A tyrosine on a surface loop marks this site, with arginines on one side and a leucine and a lysine on the other. It belongs to the target, a SpoU-type tRNA/rRNA methyltransferase domain-containing protein from the Patescibacteria group.

Target sequence: MRERVVILHNIRSTHNVGSIFRTADAAGISKIFLTGYTPAPLDRFLREAKSIAKVALGAEKTVPWEKVLNLGALLNRLKKDGYSIVAVEQSKRSKDYRTWKGRGKAALIFGNEVRGLSSAVLQHSNLCIEIPMQGSKESLNVSVAAGIILFHQAL

Starting minibinder, 65 residues: MAELKEELLDLMEEVMDILEELPDEDDELYKKAAEVFEAMEDVRERGEDEAEYEAIIEKVKEFLQ

The predicted pose of the binder on its target:
Amino acid sequence: MRERVVILHNIRSTHNVGSIFRTADAAGISKIFLTGYTPAPLDRFLREAKSIAKVALGAEKTVPWEKVLNLGALLNRLKKDGYSIVAVEQSKRSKDYRTWKGRGKAALIFGNEVRGLSSAVLQHSNLCIEIPMQGSKESLNVSVAAGIILFHQAL
Amino acid sequence: MAELKEELLDLMEEVMDILEELPDEDDELYKKAAEVFEAMEDVRERGEDEAEYEAIIEKVKEFLQ
Repeated sequence: MRERVVILHNIRSTHNVGSIFRTADAAGISKIFLTGYTPAPLDRFLREAKSIAKVALGAEKTVPWEKVLNLGALLNRLKKDGYSIVAVEQSKRSKDYRTWKGRGKAALIFGNEVRGLSSAVLQHSNLCIEIPMQGSKESLNVSVAAGIILFHQAL
Repeated sequence: MAELKEELLDLMEEVMDILEELPDEDDELYKKAAEVFEAMEDVRERGEDEAEYEAIIEKVKEFLQ
């Protein structure tokens, strides 16, 4: 089965987090992991993050999610559970996302809006995929990239 | 206040860089950095005035020394 989970690693913007929750709900993503300093829909006292709720429009209540400080520990857990770790990032070894066949369970990692994903994170990944840029811009907003990648994989 | 919020986020990145370089969660420095990180999260999510932001920023800068 093609089970998909999403890891949002070190995302700064609550708007991007909320947007990705909506996209994940629409694309049938099983769970979102919020790692590093990515803001969560609830704080540790279970109080709502109004800025995320405003954008997610209820998706933060329908898509299961888990806040995890340590990405490395999470990736080890997911690998033991049979997930392929797929980083979404432009790198020397990344492949065009359209060439990825996507068998089995996968965890898709999206990174910081400016810094992307570190080399350490990429080393933990089984595969790195990218959206090839055709114009003068070097990258896309992370929520836009998530829309493209997640709906490509929903097929 | 916008400037203080941005400064706090920058410090959260610095503390996260430390946490990501440490080998395991049982490390004493990891535990201290994680506590500092949680305190920053509390202020980011609930902080309403400049004094609260200024206090946590000063504390974190001292930790980073």

Nothing here is measured: all structures and effects on binding are computed predictions. Each round makes replacements in the template, the best design so far. Target residues are labelled as such, and all others belong to the binder.

Round 1 puts aspartate in place of Glu13, on helix 1. Against the template, predicted binding is weaker. The shorter acid still reaches target Arg12 and Tyr37 but loses its salt bridge to target Arg115. Glu6 and Met16 also lose contacts, so the cost may be spread along the helix.

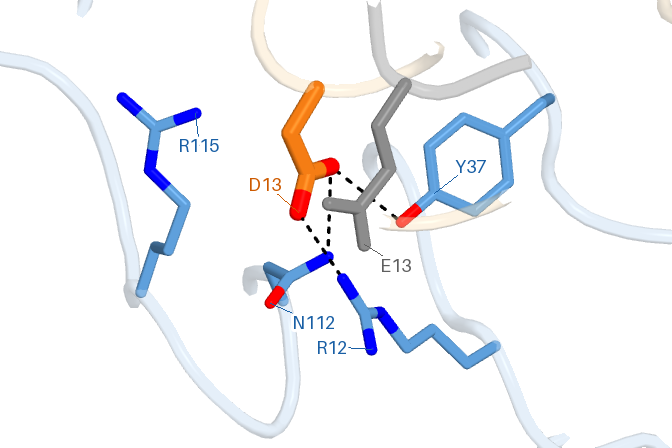
Aspartate in place of Glu13 near target Arg12, Tyr37 and Arg115, with the old side chain gray, the new one orange and target residues blue. Throughout, dashed lines are the polar contacts of just the one model drawn; the description keeps to bonds found in a majority of the models.

Round 2 puts lysine in place of Glu25, arginine in place of Phe37, tyrosine in place of Glu38 and aspartate in place of Arg44. The set sharply reduces predicted affinity. No reliable pose emerges. Plausibly, helix 2 misses the packing of Phe37 against target Gly36, Tyr37 and Leu69, and the hydrogen bond from Arg44 to the target backbone.

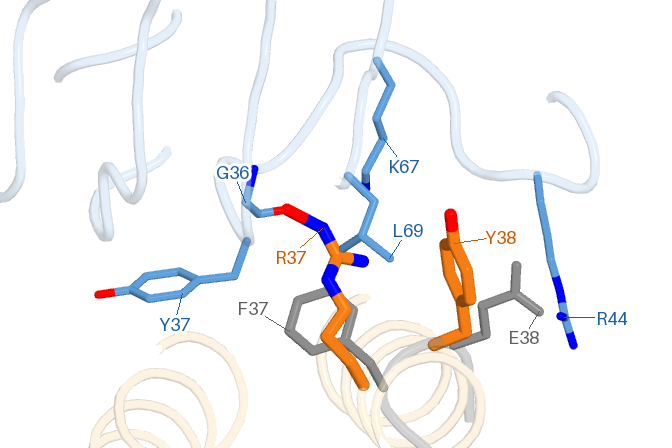
Arginine in place of Phe37 and tyrosine in place of Glu38, near target Tyr37, Arg44 and Leu69.

If round 3 goes ahead, with methionine in place of Glu6, serine in place of Leu9, glutamine in place of Glu20 and arginine in place of Glu45, the template is expected to remain much the better binder. The variant cannot be placed with confidence. Glu6 and Leu9 both hold target Arg12 in the template, but no single replacement can be blamed.

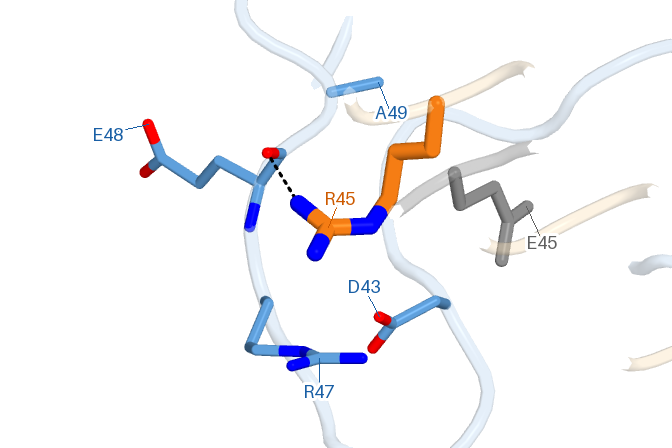
Arginine in place of Glu45, near target Asp43 and Arg47.

Round 4 puts lysine in place of both Glu13 and Glu38, glutamate in place of Asp42 and arginine in place of Glu45. Compared with the template, modelled binding is far weaker, and the pose is uncertain. Three acids become bases, one between target Arg12 and Arg115, so repulsion is a likely cause.

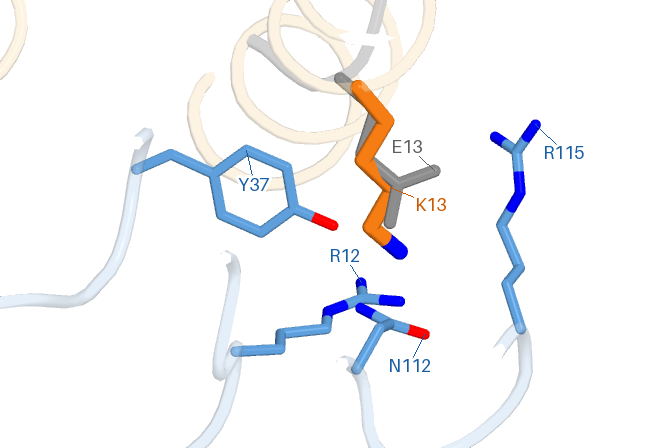
Lysine in place of Glu13, near target Arg12, Tyr37 and Arg115.

In round 5, glycine in place of Asp10 reduces predicted affinity. Helix 1 gives up a salt bridge to target Arg12, and Met16 and Arg44 lose some packing. Glycine also tends to destabilize helices, which may matter as much as the missing charge.

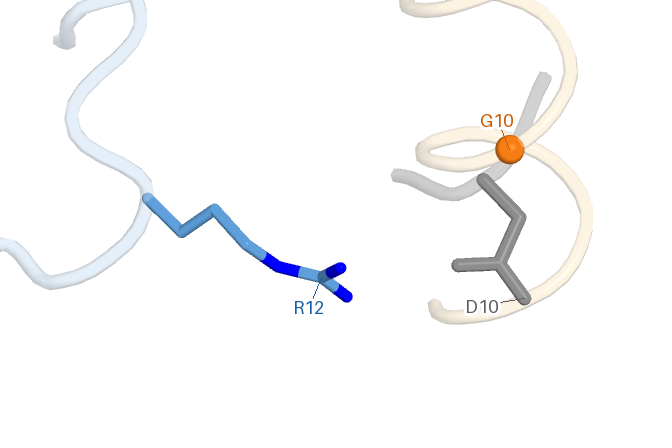
Glycine in place of Asp10, beside target Arg12.

If round 6 puts tyrosine in place of Glu13, glutamate in place of both Phe37 and Asp42, and histidine in place of Arg44, the template should be the better binder by a wide predicted margin. There is no dependable pose to inspect. Three residues that touch target Tyr37 change at once, probably loosening the hold on its loop.

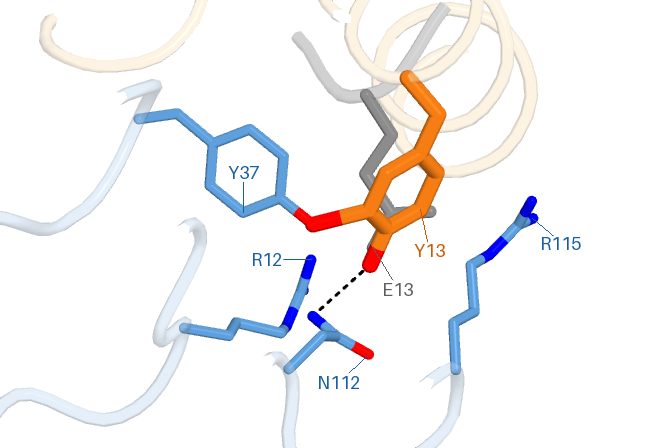
Tyrosine in place of Glu13, near target Arg12, Tyr37 and Arg115.

Round 7 puts aspartate in place of Glu25, in the loop after helix 1. Relative to the template, computed binding is weaker. Glutamate rests against target Asn70, whereas aspartate only grazes it. With the charge unchanged, reach seems to be the issue.

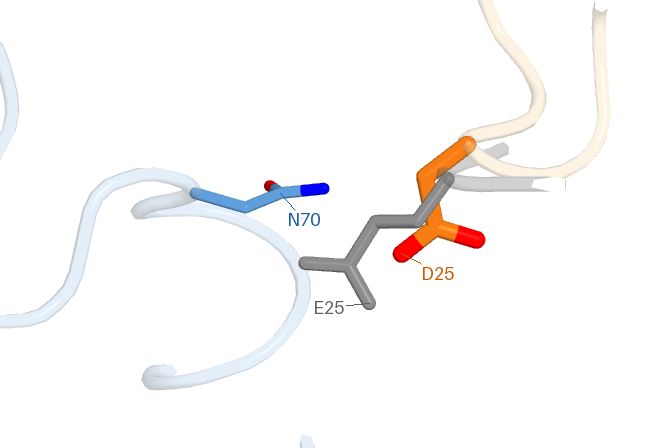
Aspartate in place of Glu25, beside target Asn70.

In round 8, histidine in place of Glu20 greatly lowers predicted affinity and leaves no trustworthy pose. The glutamate, late in helix 1, hydrogen-bonds to target His9 and Asn10. A bulky, mostly neutral ring presumably cannot reproduce those bonds.

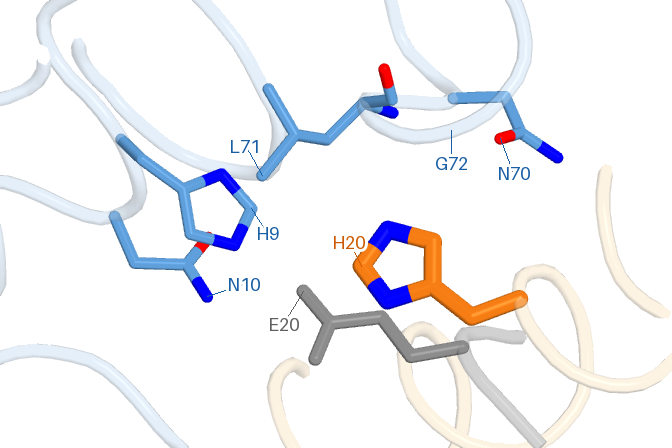
Histidine in place of Glu20, near target His9 and Asn10.

If round 9 goes ahead, with tyrosine in place of Leu19, lysine in place of Glu20 and serine in place of Arg46, the template is predicted to bind far better. The variant's placement is unresolved. Losing Glu20 could suffice, given round 8, although packing against target Leu69 and Arg47 is also at stake.

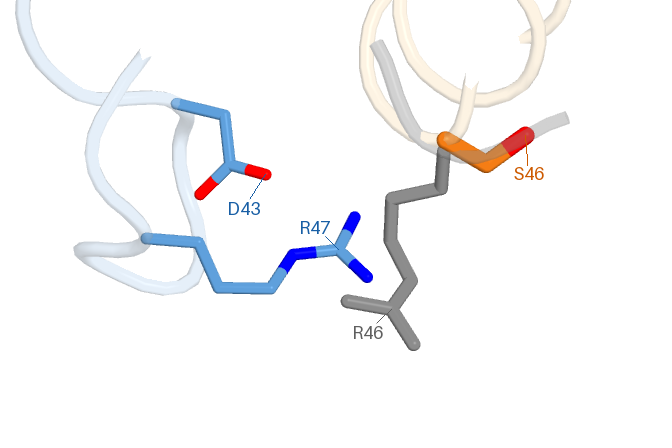
Serine in place of Arg46, near target Asp43 and Arg47.

Round 10 puts tyrosine in place of Glu38, on helix 2. Against the template, predicted binding is stronger. The glutamate only brushes target Arg44, while the ring lies against target Leu69, probably burying more nonpolar surface. Any such benefit in round 2 is hidden by the accompanying replacements. This design becomes the template.

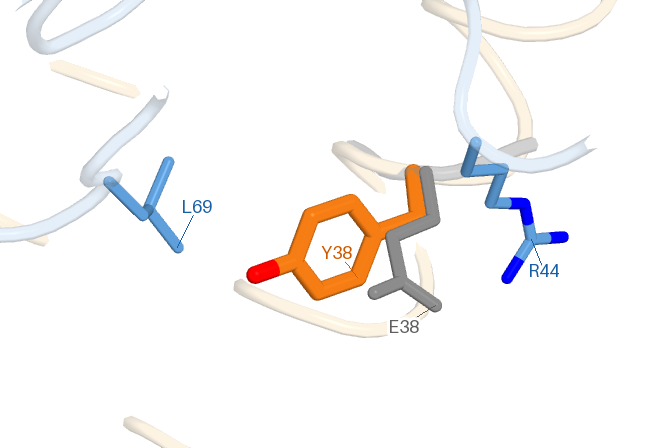
Tyrosine in place of Glu38, near target Arg44 and Leu69.

Round 11 puts phenylalanine in place of Leu9, valine in place of Asp10 and glutamine in place of Arg46. Together they enhance predicted affinity. Phe9 keeps contact with target Arg12 and adds target Tyr37. Gln46 trades a salt bridge with target Asp43 for hydrogen bonds to target Asp43 and Arg47, and removes a positive charge beside the latter. These gains apparently outweigh the loss of the salt bridges from Asp10 and Glu13 to target Arg12. All three replacements carry forward.

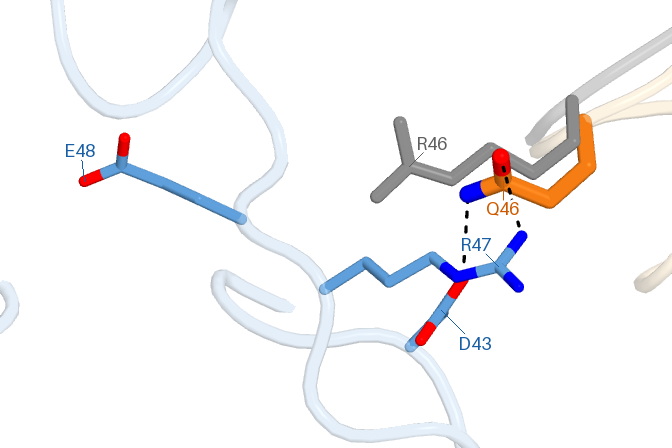
Glutamine in place of Arg46, near target Asp43, Arg47 and Glu48.

If round 12 puts aspartate in place of Glu13, isoleucine in place of Leu22 and methionine in place of both Phe37 and Glu41, the template is predicted to be outperformed. Asp13 bridges target Arg12 and Arg115, and both methionines pack against target Tyr37, as Met12 now does. The salt bridge from Glu41 to target Lys67 goes, and Ile22 makes no lasting contact. Aspartate alone loses in round 1, so its value may depend on its neighbours. All four enter the template.

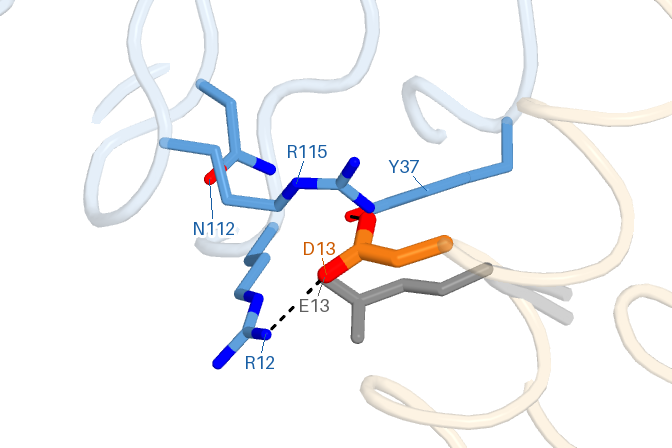
Aspartate in place of Glu13, near target Arg12, Tyr37 and Arg115.

In round 13, phenylalanine in place of Glu25 sharply reduces modelled affinity. The glutamate's hydrogen bond to target Asn70 disappears, and the binder adopts another pose, with the ring against target Leu71, Gly72, Leu75 and His124. New hydrophobic contacts need not make up for a displaced interface.

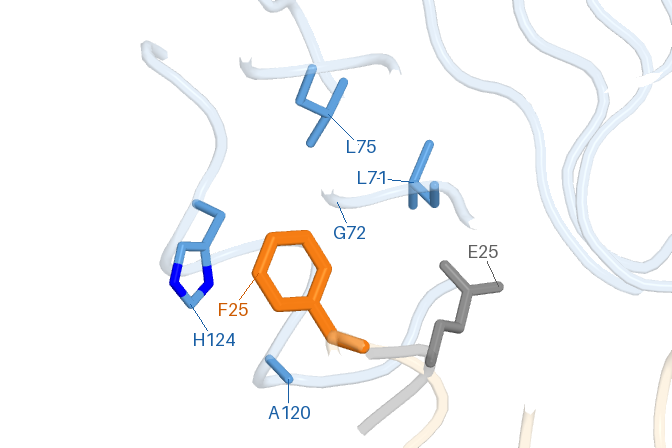
Phenylalanine in place of Glu25 near target Leu71, Leu75 and His124, with the old binder laid onto the new pose.

Round 14 puts phenylalanine in place of Val10. Compared with the template, predicted binding is about equivalent. Valine scarcely reaches target Arg12, and the larger ring finds no steady partner. Val10 stays.

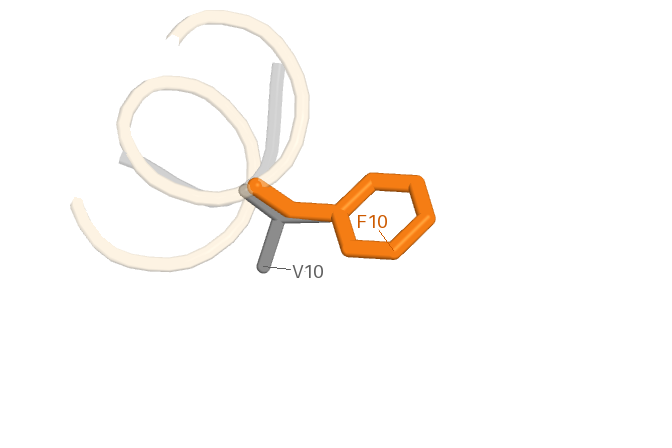
Phenylalanine in place of Val10, with no target residue near enough to draw.

If round 15 puts aspartate in place of Glu45, the template is expected to be roughly matched. Contact with target Asp43 thins, while Gln46 gains a hydrogen bond to that residue, perhaps compensating. Glu45 is retained.

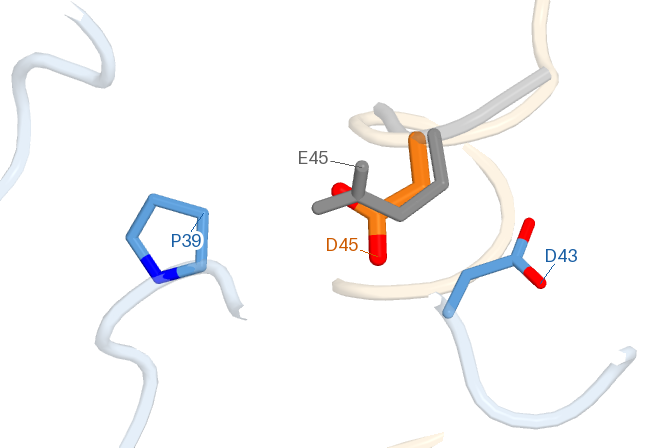
Aspartate in place of Glu45, near target Pro39 and Asp43.

In round 16, glutamine in place of Glu6 is about neutral for predicted affinity. A salt bridge to target Arg12 fades to a glancing contact, possibly tolerated because Asp13 also pairs with that arginine. The template is unchanged.

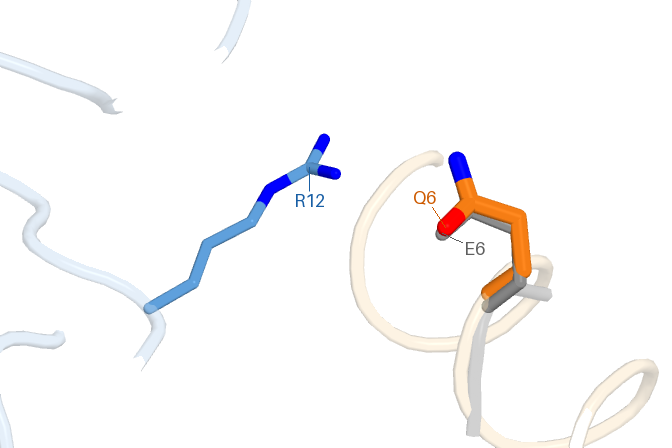
Glutamine in place of Glu6, beside target Arg12.

Round 17 puts glutamate in place of both Asp13 and Tyr38, and leucine in place of Met37. Relative to the template, computed binding is weaker. Glu13 lacks the salt bridge to target Arg12, Leu37 only skims target Tyr37, and positions 19 and 38 no longer cover target Leu69. Any of these losses could contribute.

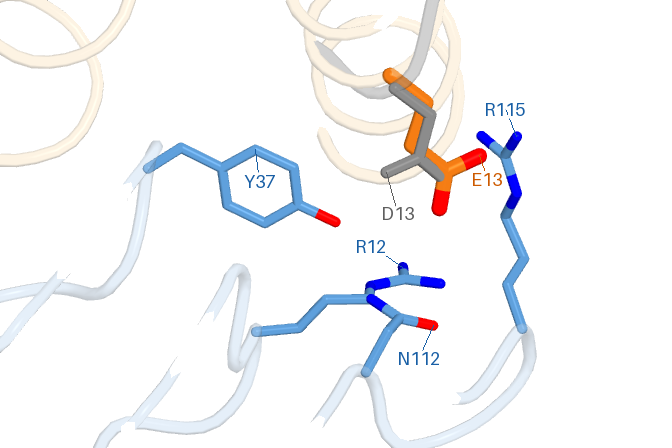
Glutamate in place of Asp13, near target Arg12, Tyr37 and Arg115.

Round 18 puts phenylalanine in place of both Met37 and Glu45, and lysine in place of Tyr38. The combination greatly reduces predicted affinity. Both new rings touch the target, but Lys38 gives up the tyrosine's packing and brings a positive charge near target Arg44. That is a plausible cause, although Asp13, Met16 and Asp42 lose contacts too.

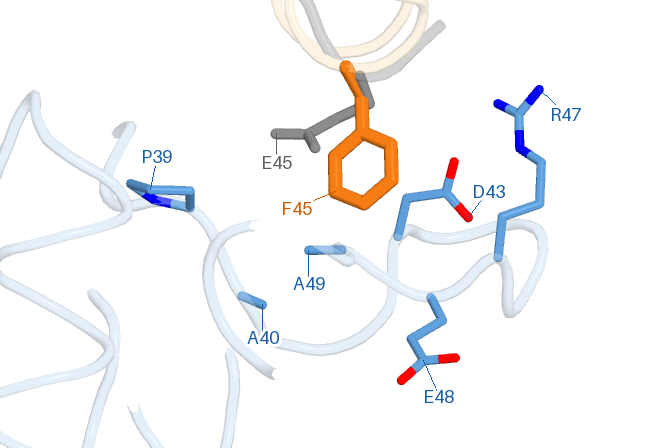
Phenylalanine in place of Glu45, near target Pro39, Asp43 and Arg47.

The best design is the one from round 12, which has a confidently modelled interface and is predicted to bind far better than the start. It carries Phe9, Val10, Asp13, Ile22, Met37, Tyr38, Met41 and Gln46.

Final sequence: MAELKEELFVLMDEVMDILEEIPDEDDELYKKAAEVMYAMMDVREQGEDEAEYEAIIEKVKEFLQ

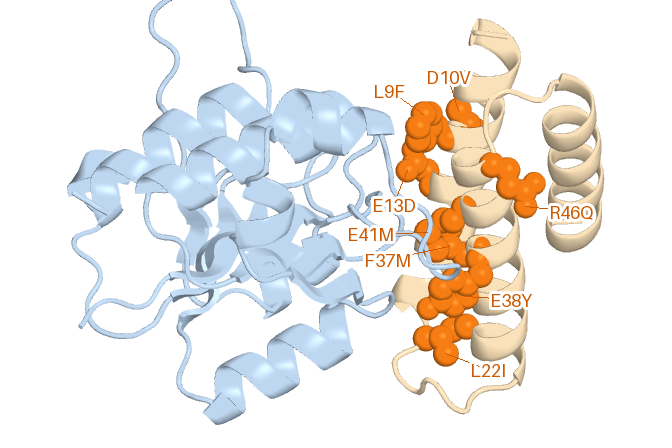
The final complex, with the target pale blue, the binder pale orange and side chains that differ from the start as orange spheres.

The predictions favor a binder that surrounds target Tyr37 with nonpolar side chains, here Phe9 and methionines at 12, 16, 37 and 41, and covers target Leu69 with Leu19 and Tyr38. Of the retained replacements, only Tyr38 shows a benefit in isolation.

Around this core, they favor acids facing the target's arginines: Asp13 between target Arg12 and Arg115, Asp17 by target Arg115 and Asp42 by target Arg44. Glutamate suits position 20, which hydrogen-bonds to target His9, and position 25, which appears to need its length to reach target Asn70. Neutral, polar Gln46 is accommodated, and positions 6, 10 and 45 allow some variation.

The changes to avoid, on these predictions, are glycine at helical position 10, histidine at 20, and a shorter or aromatic side chain at 25. The combined replacements also argue, less directly, against placing positive charges beside the target's arginines or charged groups at the packing positions 37 and 38.